# An antibody Fv against a Blautia HPr domain-containing protein

The surface this Fv covers on its target, an HPr domain-containing protein from Blautia, centres on a largely hydrophobic helical stretch. A strand, part of another helix and several mostly polar loops surround it.

Target sequence: MKKQTITISDLEKSCKHPFSELVGTACRFQSKILLSCGETQINAKSIMGVMAFNLSPGTSIDIIAEGPDEDMAVKAIEAFLLCR

Starting design: VH: EVQLVESGAEVKKPGASVKVSCKASGYTVTRAFFHWVRQAPGQRLEWMGWINFYNGNTKYSQKFQDRVTITRDTSASTAYMELSSLRSEDTAIYYCARGADPIDYGEDYSLPFYMYYWGQGTLVTVSS VL: QSALTQPASVSGSPGQSITISCTGTSSDVEGYIGVSWFQQHPGKAPKLMLYDVSKRPSGVSSRFSGSKSGNTASLTISGLQAEDEADYYCSSVTYSRTWVFGGGTKLTVL

This is the structural model for those sequences.
Amino acid sequence: MKKQTITISDLEKSCKHPFSELVGTACRFQSKILLSCGETQINAKSIMGVMAFNLSPGTSIDIIAEGPDEDMAVKAIEAFLLCR
Amino acid sequence: EVQLVESGAEVKKPGASVKVSCKASGYTVTRAFFHWVRQAPGQRLEWMGWINFYNGNTKYSQKFQDRVTITRDTSASTAYMELSSLRSEDTAIYYCARGADPIDYGEDYSLPFYMYYWGQGTLVTVSS
Amino acid sequence: QSALTQPASVSGSPGQSITISCTGTSSDVEGYIGVSWFQQHPGKAPKLMLYDVSKRPSGVSSRFSGSKSGNTASLTISGLQAEDEADYYCSSVTYSRTWVFGGGTKLTVL
């Protein structure tokens, strides 16, 4: 299991469809990927979960990945959420 | 049992504003989204906007974004919708709706975002 | 035009099955995200019958089922009953996290 805490950048300034692109990024990995903020936790591979999640700029969230490619998964999701 | 109780009917003149309240009772969900939806007589449902009850963030329909403001009071479990610069075509029933808690944390974490529970509606009449 | 297109009306006889379609007609809803169906009897608030295409809220009869193929979602009511006579609305989430409704379908039970 790999966990990383990050502060979300302004995704709507960097990407036209940030929610669907986040899901697309997560779906490239075999690992289970969760996003967590407070008591809310969602599957990063679920479009409705991502739509319901708090992706506002400046929000502190945890990226949690578990699986054979968990290190790469966390790095890719982190890069996306930081607009890198 | 979740119930949404909306404020009473309103009669307004053109150019005025109206503020409708929606109080959630039963078990309380502070993480749900509250939605406002209107329906003019004989017309279709129109989504107006939502508020994320936890953080106060809002999203509005492009049609209403210049005239609608949605707010909440977490201590009162109440959402509010204010519509300004009223016109006769704003005569409608204004519904609130809110999401549900996940039934099982392994099943559906998106339930808070759906229009799951509905109020009975508030009639707003705009006439000169 | 609505971004979600529904037939204006459908009809069926008691005991039959009927299907109401909902088709996305704009790029904002082309992927059909979070499709929901609402039943509304005259003078009453809408009631959620299905969410996320095919999931039923607690207390909704299994006679109501949902499906999606391409950009078209469908509500199917089996074993049609007189009380099913109502208006039915579909809804979907846009890529901008806004919601849209279809124009509604009046179901008549003959």

Numbering is sequential along each chain, and binder residues are marked VH or VL. Every structure and outcome here is computed; none is measured.

At the start, CDR-H3 and the VL loops gather around the target's Ile47, Met48, Met51 and Ala52, with CDR-L3 extending to His17, Phe19 and Ser20. CDR-H1 and CDR-H3 reach target residues Glu39 to Ile42, while CDR-H2 meets the loop carrying Asn54 and Ser56.

## 1. VH Arg31Glu

VH Arg31Glu gives a large predicted loss and is dropped. In the starting design, this CDR-H1 arginine lies against target Glu39 and forms a salt bridge with it. The variant cannot be placed reliably on the target, plausibly because glutamate turns that attraction into repulsion.

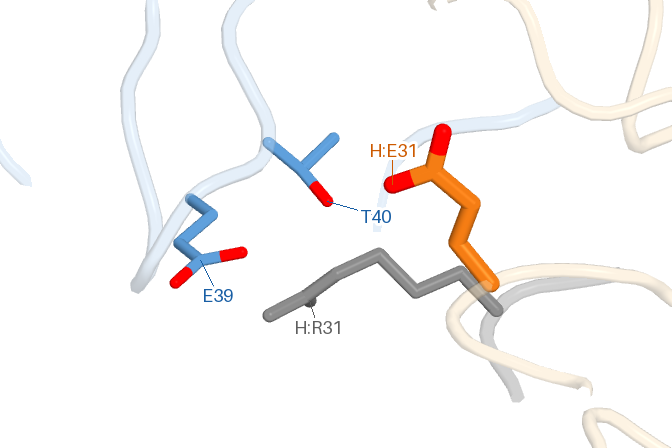
VH Arg31Glu is overlaid on the earlier pose near target Glu39 and Thr40, with the old side chain gray, the new one orange and target residues blue. Only one of the repeated predictions is pictured each time, with dashes for its possible hydrogen bonds; the discussion ignores those that don't recur across predictions.

## 2. VH Tyr109Asn/Ser110Arg

With VH Tyr109Asn/Ser110Arg, computed binding goes down sharply, so the starting design stays. In CDR-H3, Tyr109 rests on target Gln41 and Ile42, and Ser110 on target Met48. No dependable pose emerges for the variant. Losing the ring could cost packing, and arginine could crowd the methionine, but the two effects cannot be separated.

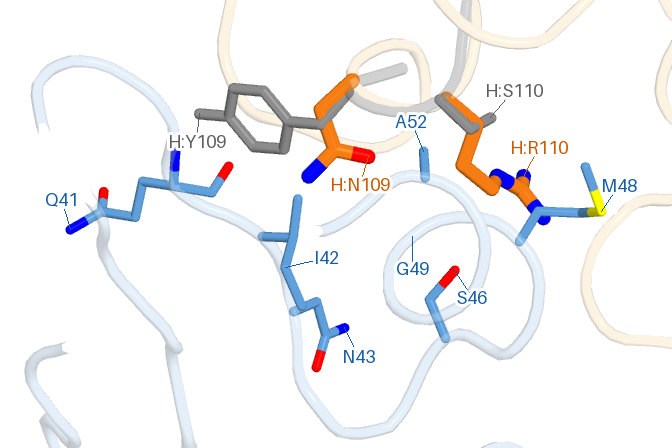
VH Tyr109Asn/Ser110Arg is overlaid on the earlier pose near target Gln41, Ile42 and Met48.

## 3. VH Asn52Arg/VL Ser96Ile

The candidate carrying VH Asn52Arg/VL Ser96Ile is a better predicted binder and becomes the best design so far. Neither original residue engages the target consistently. VH Arg52, in CDR-H2, now hydrogen-bonds to the backbone of target Ala52 and lies along target Asn54. VL Ile96, in CDR-L3, just grazes target Lys16, and VL Val93 loses contact with target Met51. Arginine's reach and hydrogen-bond donors offer a likely explanation, though isoleucine may contribute.

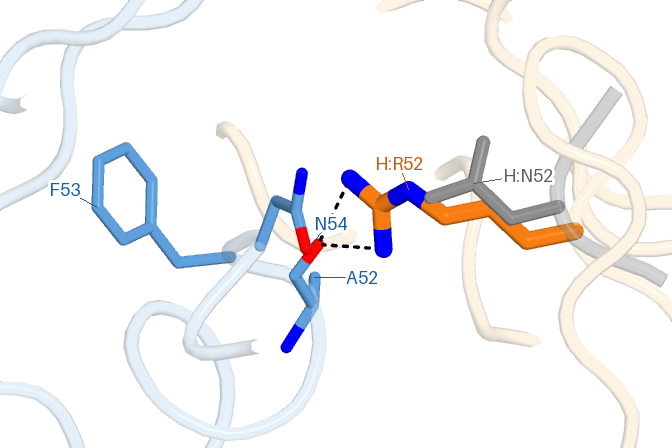
VH Asn52Arg is shown beside target Ala52, Phe53 and Asn54.

## 4. VH Arg52Asn/Tyr114Leu

Predicted affinity decreases greatly with VH Arg52Asn/Tyr114Leu, and neither substitution is kept. The pair removes the arginine that reaches the target backbone and the CDR-H3 ring that sits against target Met48, leaving the binding mode uncertain. Since the starting design has a defined interface with VH Asn52, the leucine probably shares the responsibility.

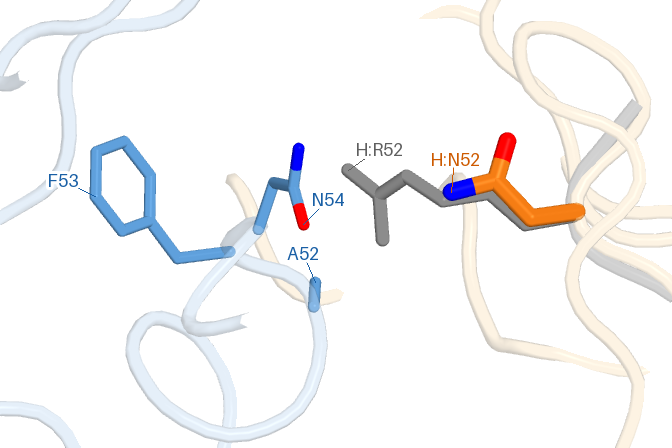
VH Arg52Asn is overlaid on the earlier pose beside target Ala52, Phe53 and Asn54.

## 5. VH Tyr109Trp

VH Tyr109Trp leaves computed binding essentially unchanged, and tyrosine stays. Tryptophan preserves the contacts with target Gln41 and Ile42, extends to Thr40 and hydrogen-bonds to the Gln41 backbone. The strand seems to have room for a larger ring, but the added contacts bring no predicted gain.

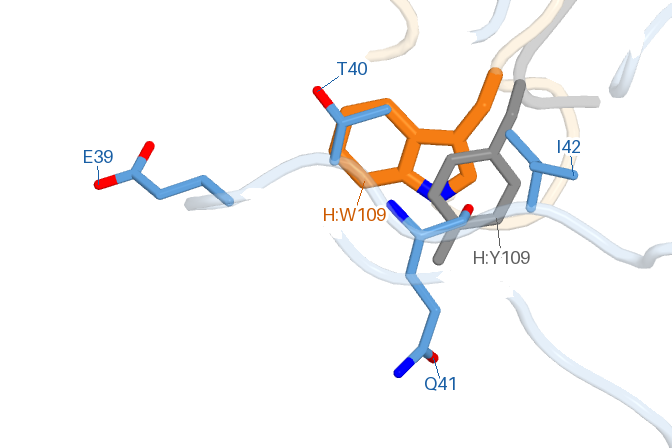
VH Tyr109Trp is shown against target residues Glu39 to Ile42.

## 6. VL Tyr95Leu

The predicted effect of VL Tyr95Leu is positive, making this candidate the best design so far. The CDR-L3 tyrosine touches target His17 and Ser20, whereas leucine retains only His17. A smaller hydrophobic side chain may fit this edge more comfortably, but the contacts alone do not explain the improvement.

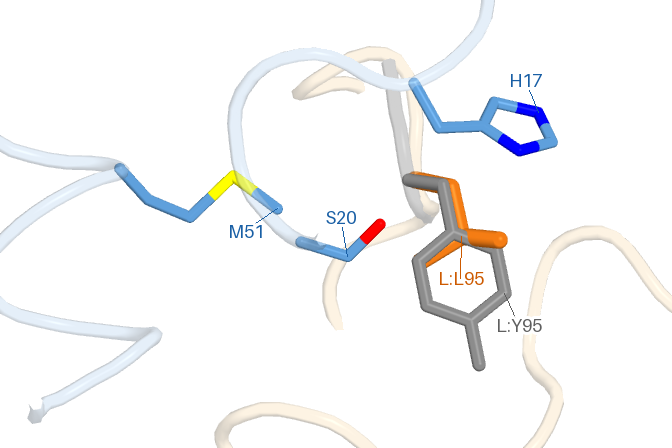
VL Tyr95Leu is shown with target His17, Ser20 and Met51.

## 7. VH Arg31His/Tyr54Asn

VH Arg31His/Tyr54Asn makes little difference to predicted affinity and is not carried forward. In the best design so far, VH Arg31 hydrogen-bonds to target Thr40, and VH Tyr54, in CDR-H2, to target Asn54. Histidine only brushes Thr40, and the new asparagine makes no lasting contact. Neither hydrogen bond appears essential, although opposing effects could be cancelling.

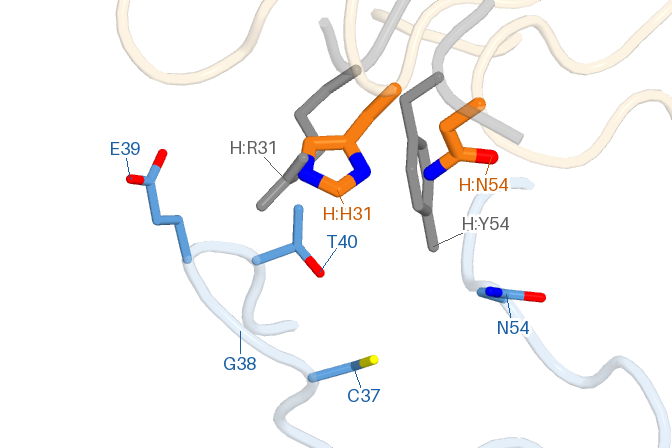
VH Arg31His/Tyr54Asn is shown near target Glu39, Thr40 and Asn54.

## 8. VH Arg52Tyr/Ser110Met

VH Arg52Tyr/Ser110Met produces a much poorer predicted binder and is set aside. VH Arg52 by now hydrogen-bonds to the backbone of both target Ala52 and Phe53; tyrosine loses these bonds and only skims target Asn54. VH Met110 contacts target Met48, as serine does. The rigid ring may be unable to follow arginine to the backbone, though extra bulk at VH 110 could also matter.

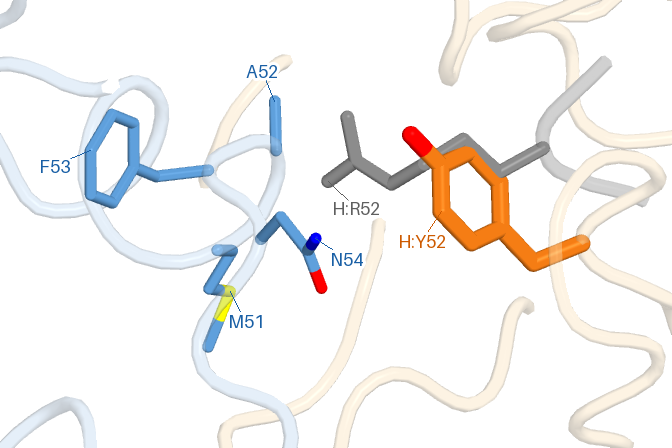
VH Arg52Tyr is shown beside target residues Met51 to Asn54.

## 9. VH Tyr54Gln/VL Glu30Gly

With VH Tyr54Gln/VL Glu30Gly, predicted affinity increases, and both substitutions enter the best design so far. Glutamine gives up the tyrosine's hydrogen bond to target Asn54 without forming a stable contact of its own. VL 30, in CDR-L1, has no regular partner on the target before or after, and VH Tyr109 loses target Ile42. These contacts do not account for the result; altered loop flexibility or charge might.

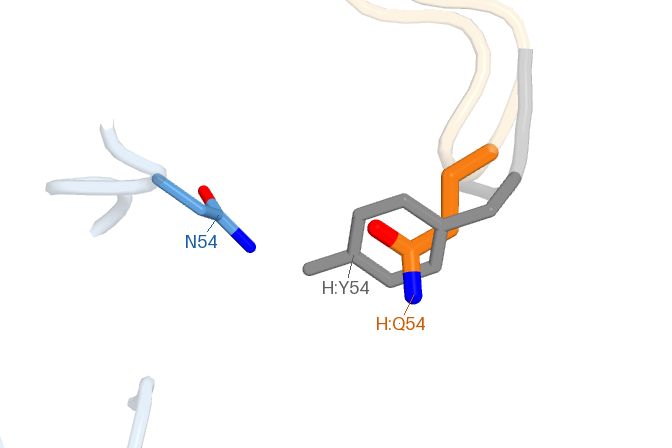
VH Tyr54Gln is shown near target Asn54.

## 10. VH Arg31Glu

On the current background, VH Arg31Glu has a negative predicted effect, so arginine stays. Its hydrogen bond to target Thr40 gives way to a glancing contact. Histidine also lacks that bond yet is tolerated in candidate 7, which suggests that the trouble is a negative charge near target Glu39.

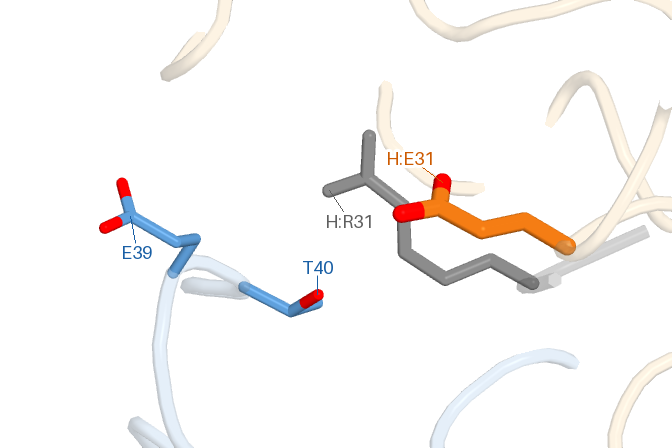
VH Arg31Glu is shown beside target Glu39 and Thr40.

## 11. VH Phe33Gly/VL Ile33Thr

Computed binding goes down steeply with VH Phe33Gly/VL Ile33Thr, and the candidate is discarded. VH Phe33, in CDR-H1, covers target Ala52, while VL Ile33, in CDR-L1, leans on target Ile47. The variant finds no convincing position on the target. Stripping hydrophobic surface from both ends of this helical patch is a likely cause, though each substitution's share is unknown.

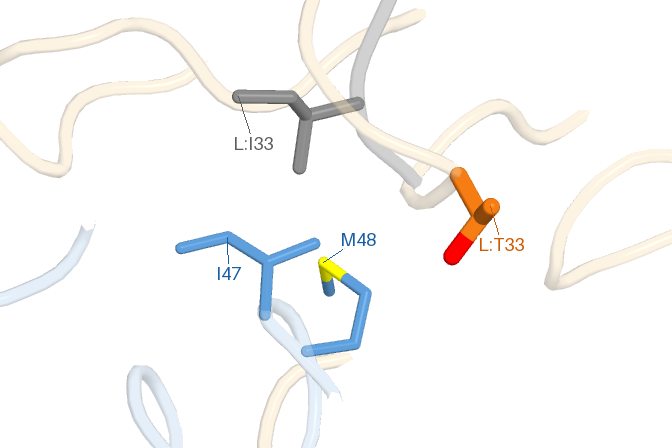
VL Ile33Thr is overlaid on the earlier pose near target Ile47 and Met48.

## 12. VH Asn55Met/Tyr109Leu

VH Asn55Met/Tyr109Leu brings a predicted loss and is not retained. In CDR-H2, VH Asn55 lightly touches target Asn54 and Ser56, whereas methionine settles against Asn54. VH Leu109 keeps the contact with target Gln41 and regains Ile42. However, VH Asn57 loses its hydrogen bond to target Ser56. The added packing may not compensate for disturbing this polar edge.

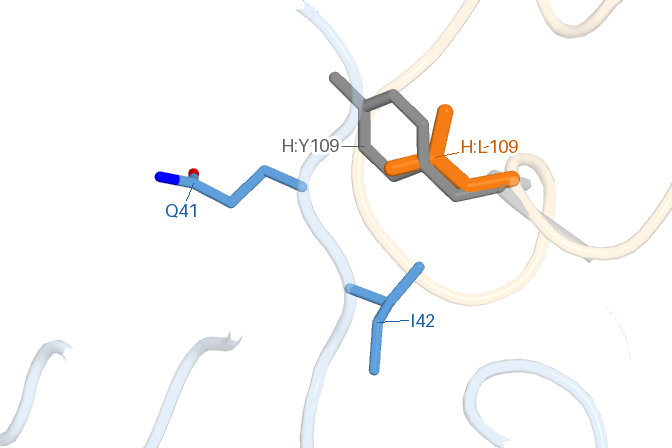
VH Tyr109Leu is shown against target Gln41 and Ile42.

## 13. VH Tyr114Gly

The predicted effect of VH Tyr114Gly is strongly negative, and tyrosine remains. Glycine removes the ring that lies against target Met48, and the complex can no longer be modelled with confidence. Together with candidate 4, this suggests that the aromatic side chain helps enclose the methionine, and perhaps supports CDR-H3 as well.

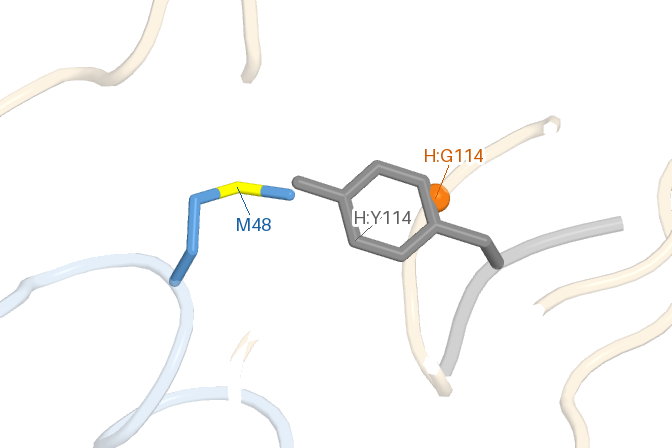
VH Tyr114Gly is shown with target Met48.

## 14. VH Arg52Met

For VH Arg52Met the result is a large predicted loss, so arginine is kept. Methionine still lies along target Asn54 but cannot donate hydrogen bonds to the backbone of target Ala52 and Phe53. A hydrogen bond from VH Asn55 to target Asn54 and renewed contact between VH Tyr109 and target Ile42 do not make up the difference. This single substitution suggests that length is insufficient without a polar tip.

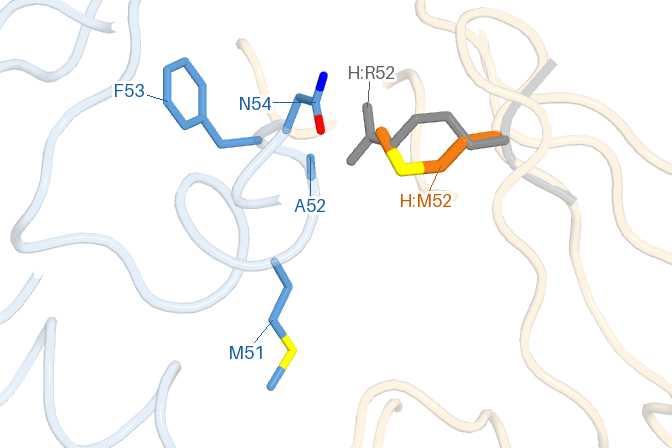
VH Arg52Met is shown beside target residues Met51 to Asn54.

## 15. VH Arg52Gln/Ser110Ala

Computed binding holds about level with VH Arg52Gln/Ser110Ala, and the best design so far stands. Glutamine makes only light contact with target Ala52, Phe53 and Asn54, without arginine's backbone hydrogen bonds, while alanine maintains the contact with target Met48. Again VH Asn55 bonds to target Asn54 and VH Tyr109 regains target Ile42. Those backbone bonds are therefore not indispensable: a polar amide may suit the site better than methionine, or alanine may offset a cost.

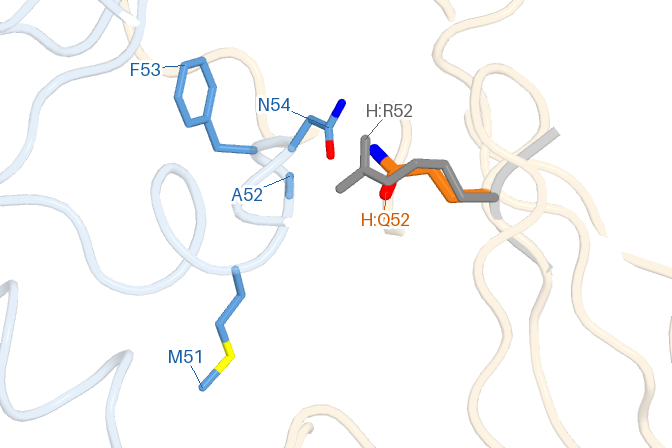
VH Arg52Gln is shown beside target residues Met51 to Asn54.

## The resulting design

The best design overall is candidate 9, which carries VH Asn52Arg/Tyr54Gln and VL Glu30Gly/Tyr95Leu/Ser96Ile. It is a far better predicted binder than the starting design, and its interface is modelled with confidence.

Final sequence: VH: EVQLVESGAEVKKPGASVKVSCKASGYTVTRAFFHWVRQAPGQRLEWMGWIRFQNGNTKYSQKFQDRVTITRDTSASTAYMELSSLRSEDTAIYYCARGADPIDYGEDYSLPFYMYYWGQGTLVTVSS VL: QSALTQPASVSGSPGQSITISCTGTSSDVGGYIGVSWFQQHPGKAPKLMLYDVSKRPSGVSSRFSGSKSGNTASLTISGLQAEDEADYYCSSVTLIRTWVFGGGTKLTVL

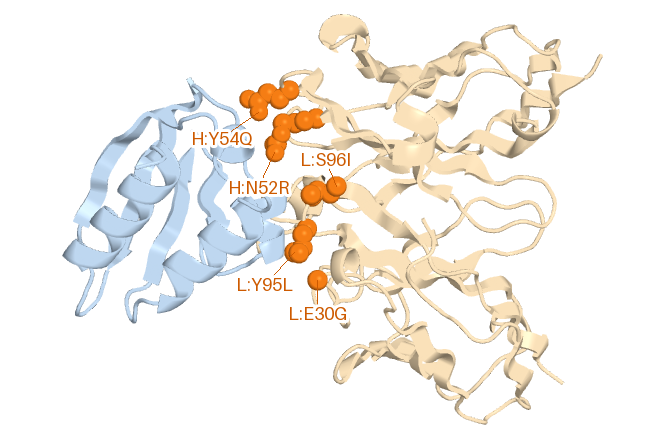
The whole final complex is shown with the target pale blue, the binder pale orange and the side chains that differ from the start as orange spheres.

## What this target wants from a binder

The predictions favor a largely hydrophobic enclosure for the target's helical patch. VH Ser110, Phe113 and Tyr114 join VL Val93 and Trp99 around target Met48, while VH Phe33 covers Ala52 and VL Ile33 meets Ile47. VL Arg97 rests against target Phe19 and Met51 and bonds to the Met51 backbone. Of these, only VH Tyr114 is tested alone, and the results support keeping its ring. Small residues look safest at VH 110, although that evidence comes from paired substitutions.

Beside the target backbone at Ala52 and Phe53, the predictions favor a long, polar side chain at VH 52: arginine, or possibly glutamine when paired with VH Ala110. Nearby, VH Asn57 supplies a hydrogen bond to target Ser56. At the edges, tyrosine and tryptophan serve about equally at VH 109, and leucine is preferred to tyrosine at VL 95, facing target His17.

The predictions argue against glutamate at VH 31 near target Glu39, methionine and probably tyrosine at VH 52, and trimming the large hydrophobic side chains around the central helix.